# Varying a nanobody against a DNA polymerase III beta subunit

A histidine sits in a loop between a glycine and an arginine, at a site that mixes greasy side chains with charged ones. It belongs to our target, the DNA polymerase III beta subunit from Dhillonvirus. The binder is a 126-residue nanobody with three variable loops, CDR1 to CDR3.

Target sequence: MAPNYRLHNHEEIKMIKVNYADLKAATICAATNDVRYFLNGVFFDEKGYIVATDGHRLFCGSAVVPEGESKIVSIKGRLPTKFEYCNIDGTSAAFFDSKDVLIATIPIEIVDGRFPDWRRVTSFVSNKVEAIGFKGAYLSDACKIAKLFDHKFEGLKLEFQGVDKATRVLFKGGAFLVIMPMRL

Starting nanobody: QVQLVESGGGLVQPGGSLRLSCAASGFTFEELTNSDLGWFRQAPGQGLEAVAAIYTGNGSTYYADSVKGRFTISRDNSKNTLYLQMNSLRAEDTAVYYCAAFIPTTSVRSLLRDYWGQGTLVTVSS

Every structure and binding outcome here is a computer prediction, not a measurement. Numbering runs sequentially along each chain rather than following an antibody scheme.

## N34E

Does the N34E variant lose predicted affinity for the target?

Prediction: No, affinity is about the same. The CDR1 glutamate lies near the target's D117, a like charge unlikely to attract it. The starting nanobody, which has no reliable modelled placement, remains the best design so far.

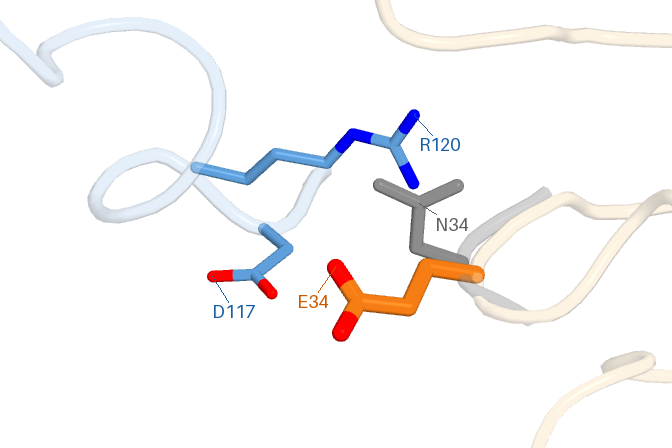
N34E near target D117 and R120, with the old side chain gray, the new one orange and target residues blue. Only one of the repeated predictions is pictured each time, with dashes for its possible hydrogen bonds; the description keeps to bonds found in a majority of the models.

## Y55G/S107F/S110F

Is modelled binding gained or reduced with Y55G/S107F/S110F?

Prediction: Reduced. CDR2 loses an aromatic ring and CDR3 gains two. Neither this design nor the start docks convincingly, so contacts cannot explain the decline.

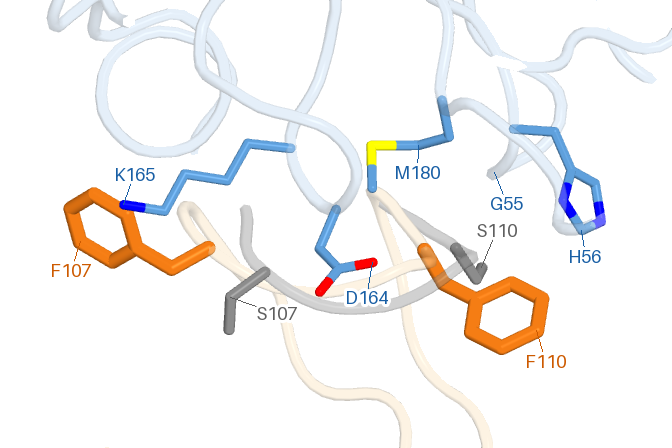
S110F and S107F with target G55, H56, D164, K165 and M180.

## V108G

What is the expected binding outcome of V108G?

Prediction: Probably much improved binding. The nanobody now takes a defined position, with G108 in CDR3 making backbone hydrogen bonds to the target's loop residue D164. Glycine's small size and flexibility may permit an approach that branched valine obstructs. V108G is carried forward.

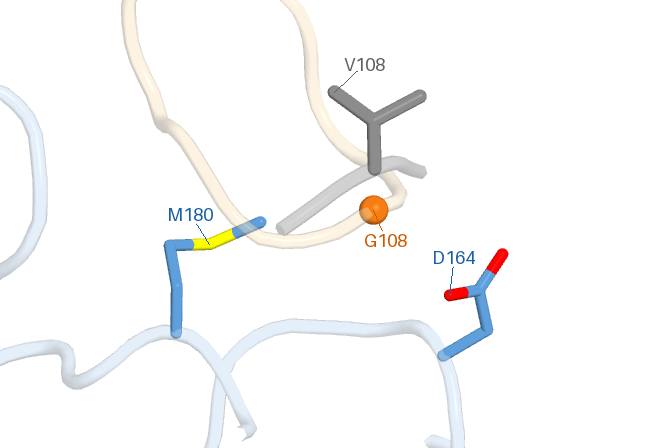
V108G with target D164 and M180.

## T106G

Is the T106G variant expected to bind less well than the best design so far?

Prediction: Yes, less well. This CDR3 threonine rests against the target's V121, whereas glycine only grazes target D164 and K165. Binder L111 gains contact with target H56, but binder F40 leaves target V35. The lost packing plausibly outweighs the gain.

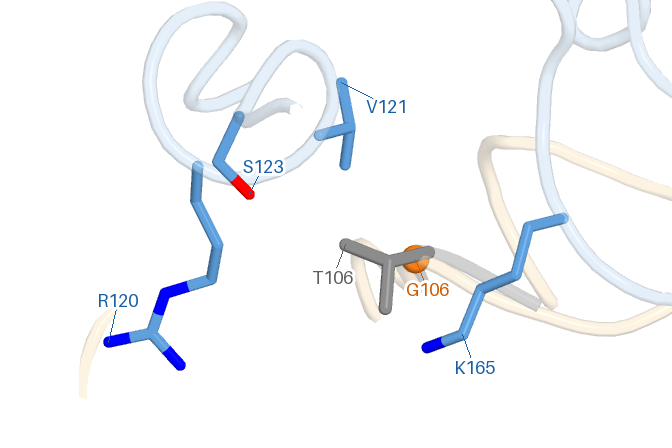
T106G with target R120, V121, S123 and K165.

## R109L/D114Q

If the binder carried R109L/D114Q, would its predicted binding get stronger?

Prediction: No, it would weaken. In CDR3, leucine keeps the backbone hydrogen bond to target H56 and adds packing against target P181, while glutamine, like the aspartate before it, only brushes target R36. The cost may lie elsewhere, as other binder residues lose contacts with target R36, R120 and K165.

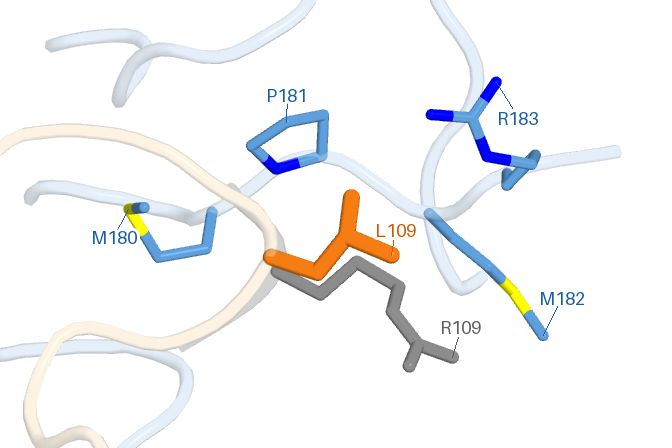
R109L with target M180, P181, M182 and R183.

## Y62W/T106D/G108V

Does the Y62W/T106D/G108V variant lose computed affinity?

Prediction: Yes, a great deal. The binder no longer docks reliably, so its earlier contacts with target Y37, D112, V121 and D164 cannot be traced. Restoring valine at 108 is the natural suspect, though the other replacements may contribute.

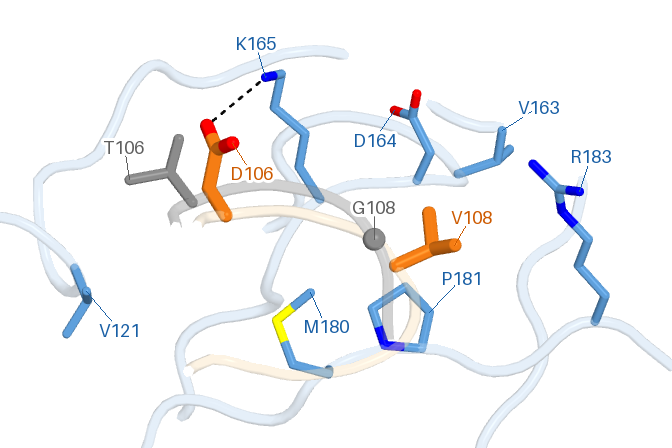
T106D and G108V with target V121, D164, K165 and M180.

## D36R/R109G/L111F

Is modelled binding gained or reduced with D36R/R109G/L111F?

Prediction: Neither; it is about unchanged. Binder position 36 trades a salt bridge with target R114 for packing and hydrogen bonds to the target backbone. Glycine keeps the backbone bond to target H56, and phenylalanine occupies much the same pocket as leucine, against target V121, V178 and M180. Gains and losses may cancel, and the design is set aside.

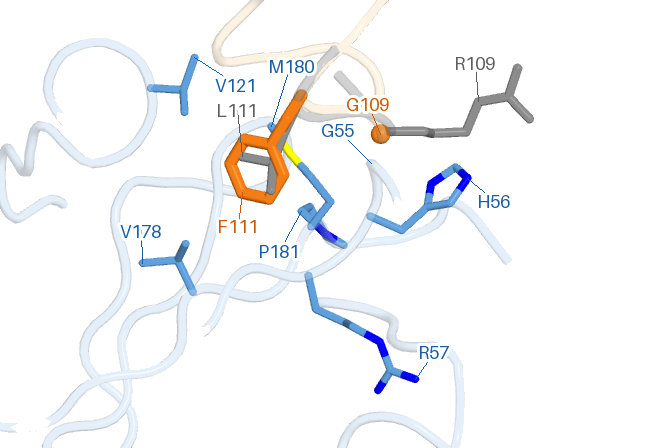
L111F and R109G with target G55, H56, V121, V178 and M180.

## N58D

What is the expected binding outcome of N58D?

Prediction: Probably unchanged binding. The CDR2 asparagine has no lasting partner, while aspartate forms a salt bridge with target R114. Binder D36 already pairs with that arginine, so a second acid may add little. The V108G variant remains the best design so far.

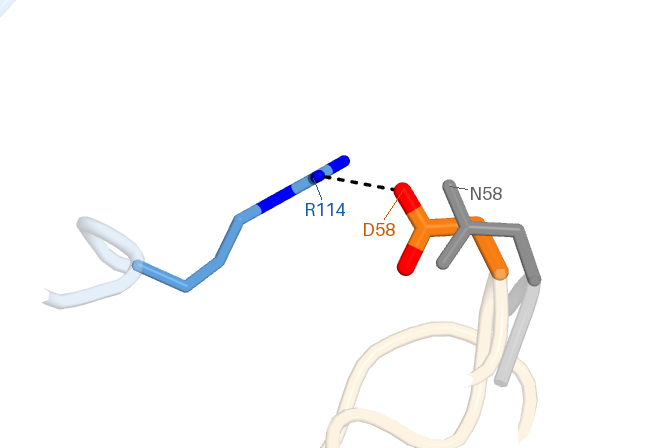
N58D with target R114.

## N34G/Y55L

Is the N34G/Y55L variant expected to bind less well than the best design so far?

Prediction: Yes, less well. Glycine gives up the CDR1 asparagine's packing against target D117 and R120. In CDR2, leucine still meets target R114 but lacks an aromatic face, often a good partner for arginine. Either replacement could be responsible.

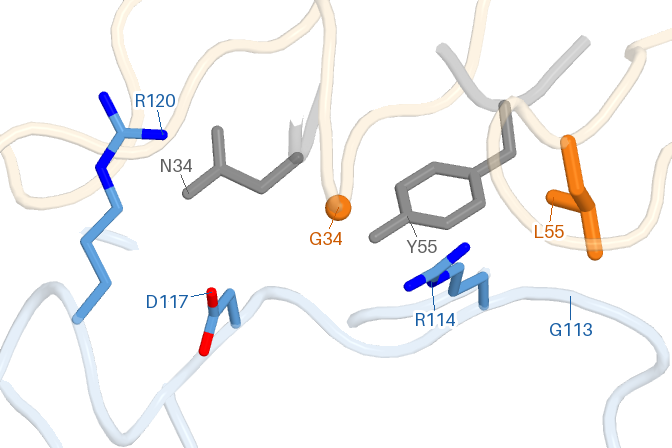
N34G and Y55L with target G113, R114, D117 and R120.

## F102L/S107A

If the binder carried F102L/S107A, would its predicted binding get stronger?

Prediction: No, it would weaken. In CDR3, F102 spans target R36 and F38, but leucine here reaches only F38. Alanine preserves serine's contact with target K165. The missing ring may matter, although this pair does not isolate it.

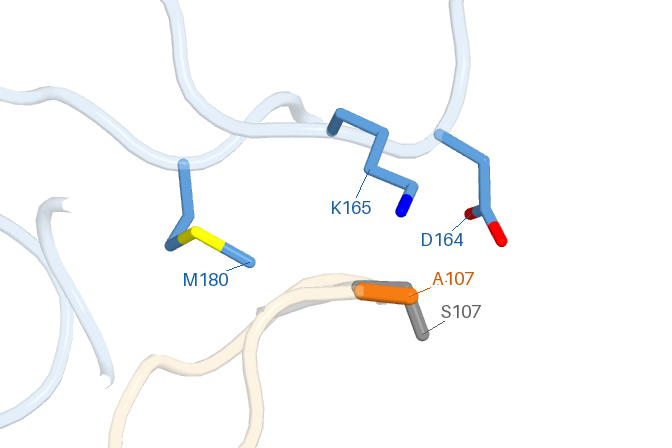
S107A with target D164, K165 and M180.

## T33D/R109G/S110A

Does the T33D/R109G/S110A variant lose computed affinity?

Prediction: No, it gains affinity. In CDR1, threonine hardly reaches R120 on a target helix, while aspartate forms a salt bridge with it. Glycine retains the backbone bond to target H56, and alanine gives up serine's hydrogen bond to target G55. The new charge pair is a plausible cause, but credit belongs to the set, and all three are carried forward.

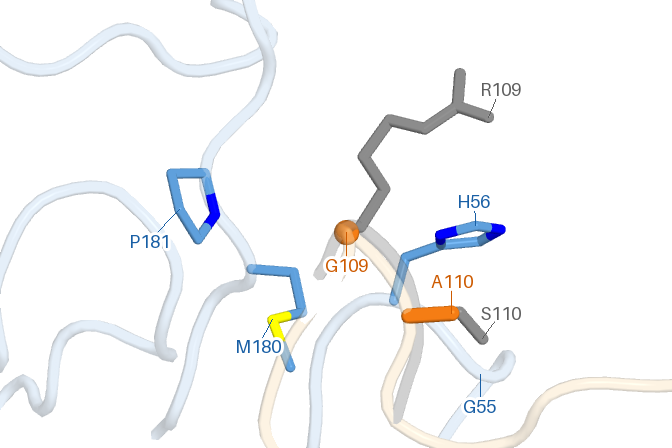
R109G and S110A with target G55, H56, M180 and P181.

## G109M/A110H/D114E

Is modelled binding gained or reduced with G109M/A110H/D114E?

Prediction: Greatly reduced. Methionine lies along target P181 to R183 but loses the backbone bond to target H56, which the new histidine now touches. Glutamate preserves a salt bridge with target R36. Binder G108 also loses a bond to target D164, and binder D36 its bridge to target R114, suggesting that the added bulk disturbs the fit.

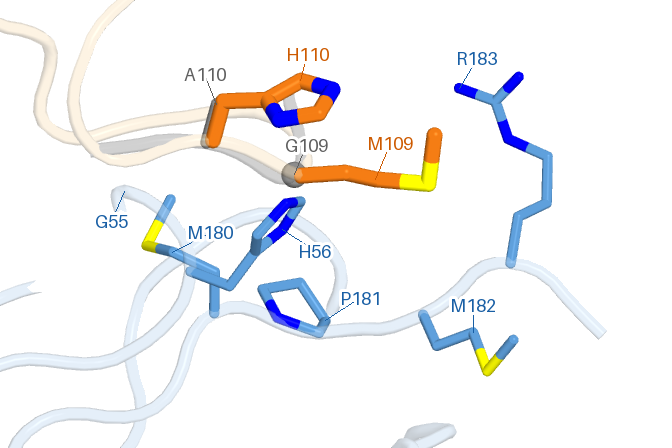
G109M and A110H with target H56, P181, M182 and R183.

## G109Y/L112I/D114A

What is the expected binding outcome of G109Y/L112I/D114A?

Prediction: Probably much diminished binding. Tyrosine adds packing along target P181 to R183, but isoleucine loses leucine's contacts with target R36 and F38, and alanine removes the salt bridge to that same arginine. The whole binder shifts, so the damage probably extends beyond CDR3.

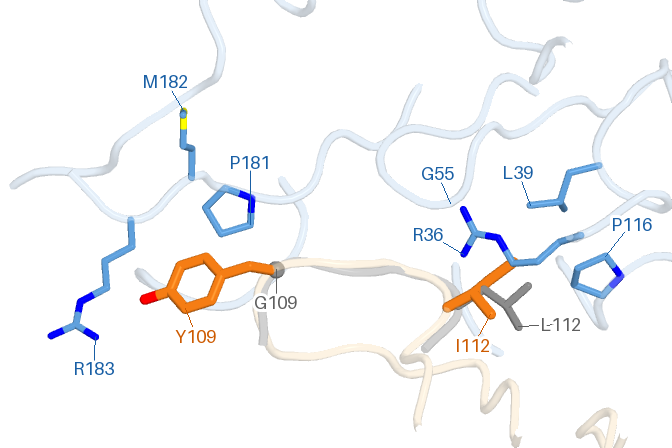
G109Y and L112I with target R36, L39, P116 and P181 to R183.

## D33T/G109Y

Is the D33T/G109Y variant expected to bind less well than the best design so far?

Prediction: Yes, less well. Threonine removes the salt bridge to target R120. Tyrosine again reaches target P181 to R183, while binder G108 loses a bond to target D164. The extra packing apparently fails to repay the lost polar contacts.

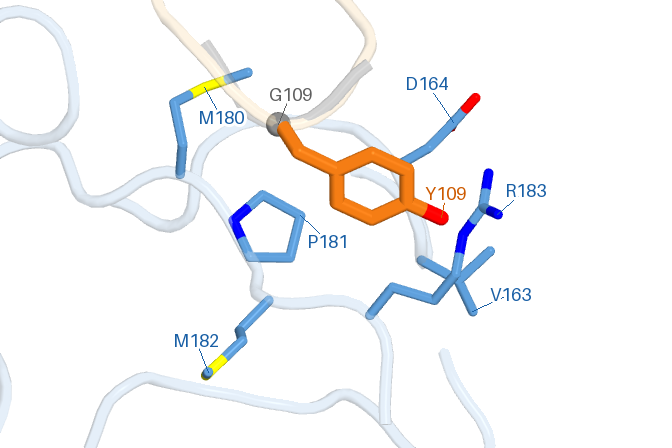
G109Y with target V163, D164 and M180 to R183.

## D36H/N58D

If the binder carried D36H/N58D, would its predicted binding get stronger?

Prediction: Yes, it would get stronger. The salt bridge to target R114 passes from binder position 36 to 58. Histidine, meanwhile, nestles against target F38 and R114 and hydrogen-bonds to the arginine's backbone. Since N58D alone makes little difference in an earlier design, the gain may come from histidine or from this division of labor. Both replacements are carried forward.

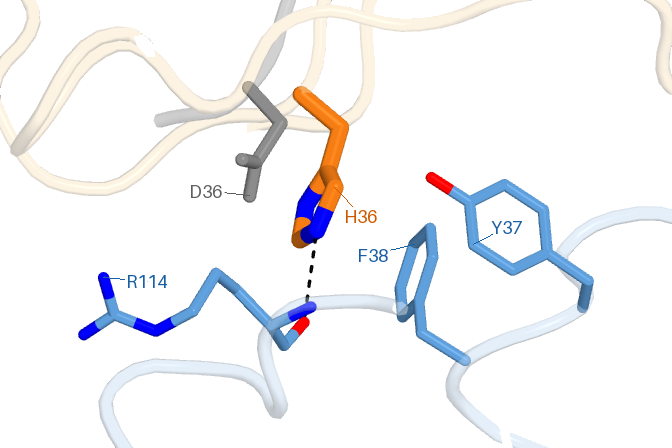
D36H with target Y37, F38 and R114.

## H36V/S107A/G109A

Does the H36V/S107A/G109A variant lose computed affinity?

Prediction: Yes, and the loss is large. Valine still touches target F38 but drops both of histidine's contacts with target R114. Binder residue 107 moves from target D164 to K165, and neighboring G108 loses a bond to D164, though A109 keeps its bond to target H56. Changes in either binder loop could explain the fall.

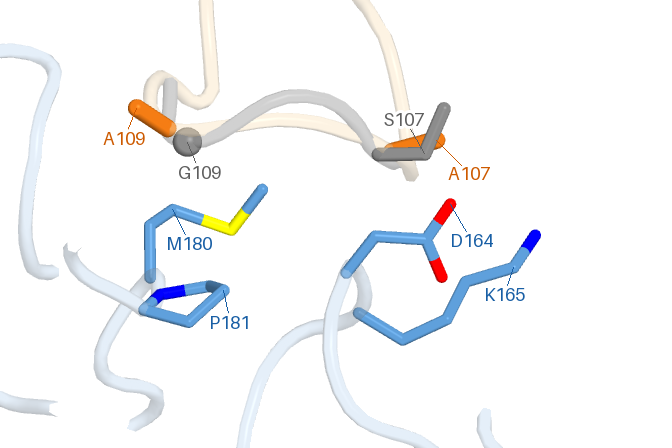
G109A and S107A with target D164, K165, M180 and P181.

## N34Q/D58M/F102L

Is modelled binding gained or reduced with N34Q/D58M/F102L?

Prediction: Sharply reduced. Glutamine maintains contact with target D117, and leucine here keeps both target R36 and F38. Uncharged methionine cannot replace the salt bridge to target R114. That loss may be costly with no acid left at binder position 36, but the three effects are not separated.

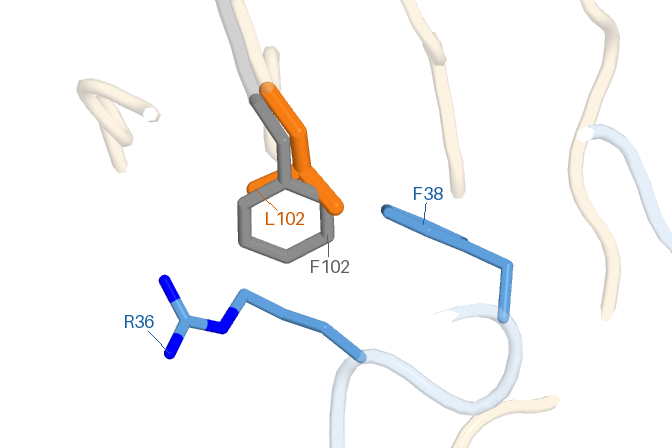
F102L with target R36 and F38.

## T33D/D36H/N58D/V108G/R109G/S110A

The best design overall carries these six replacements. It has a confidently modelled interface and is predicted to bind far better than the start.

Final sequence: QVQLVESGGGLVQPGGSLRLSCAASGFTFEELDNSHLGWFRQAPGQGLEAVAAIYTGDGSTYYADSVKGRFTISRDNSKNTLYLQMNSLRAEDTAVYYCAAFIPTTSGGALLRDYWGQGTLVTVSS

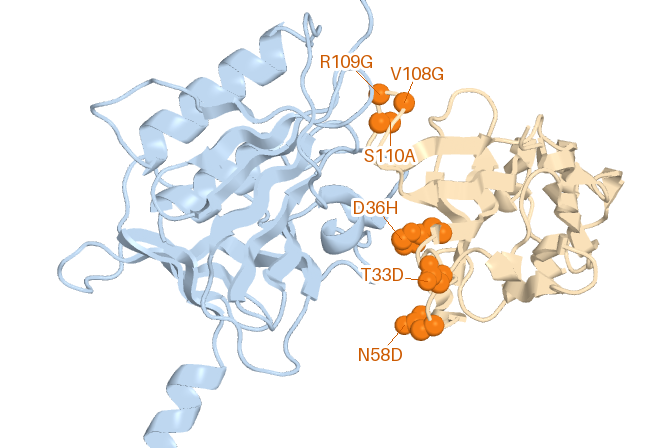
The final complex, with the target pale blue, the binder pale orange and side chains that differ from the start as orange spheres.

## What this target wants from a binder

The predictions favor a CDR3 that binds through its backbone. Glycine at binder position 108, bonded to target D164, is the only replacement that helps when tried alone. Binder G109 bonds to target H56, while binder L111 bonds to target G55 and sits among the target's hydrophobic L58, V121, V178 and M180. Binder T106, F102 and L112 supply further packing.

Around that core, the predictions favor acids at binder positions 33 and 58, facing target R120 and R114, with histidine at 36 and tyrosine at 55 also against R114. Binder N34 rests on target D117, binder Y62 on target Y37, and the framework's hydrophobic F40, L48 and W116 gather around target V35.

They disfavor valine at binder position 108 and glycine at 106. Designs that enlarge G109, put leucine at 102 or remove the favored acids also fare worse, although those replacements always come with others. An added contact is no guarantee of better predicted binding, especially when existing hydrogen bonds and salt bridges disappear alongside it.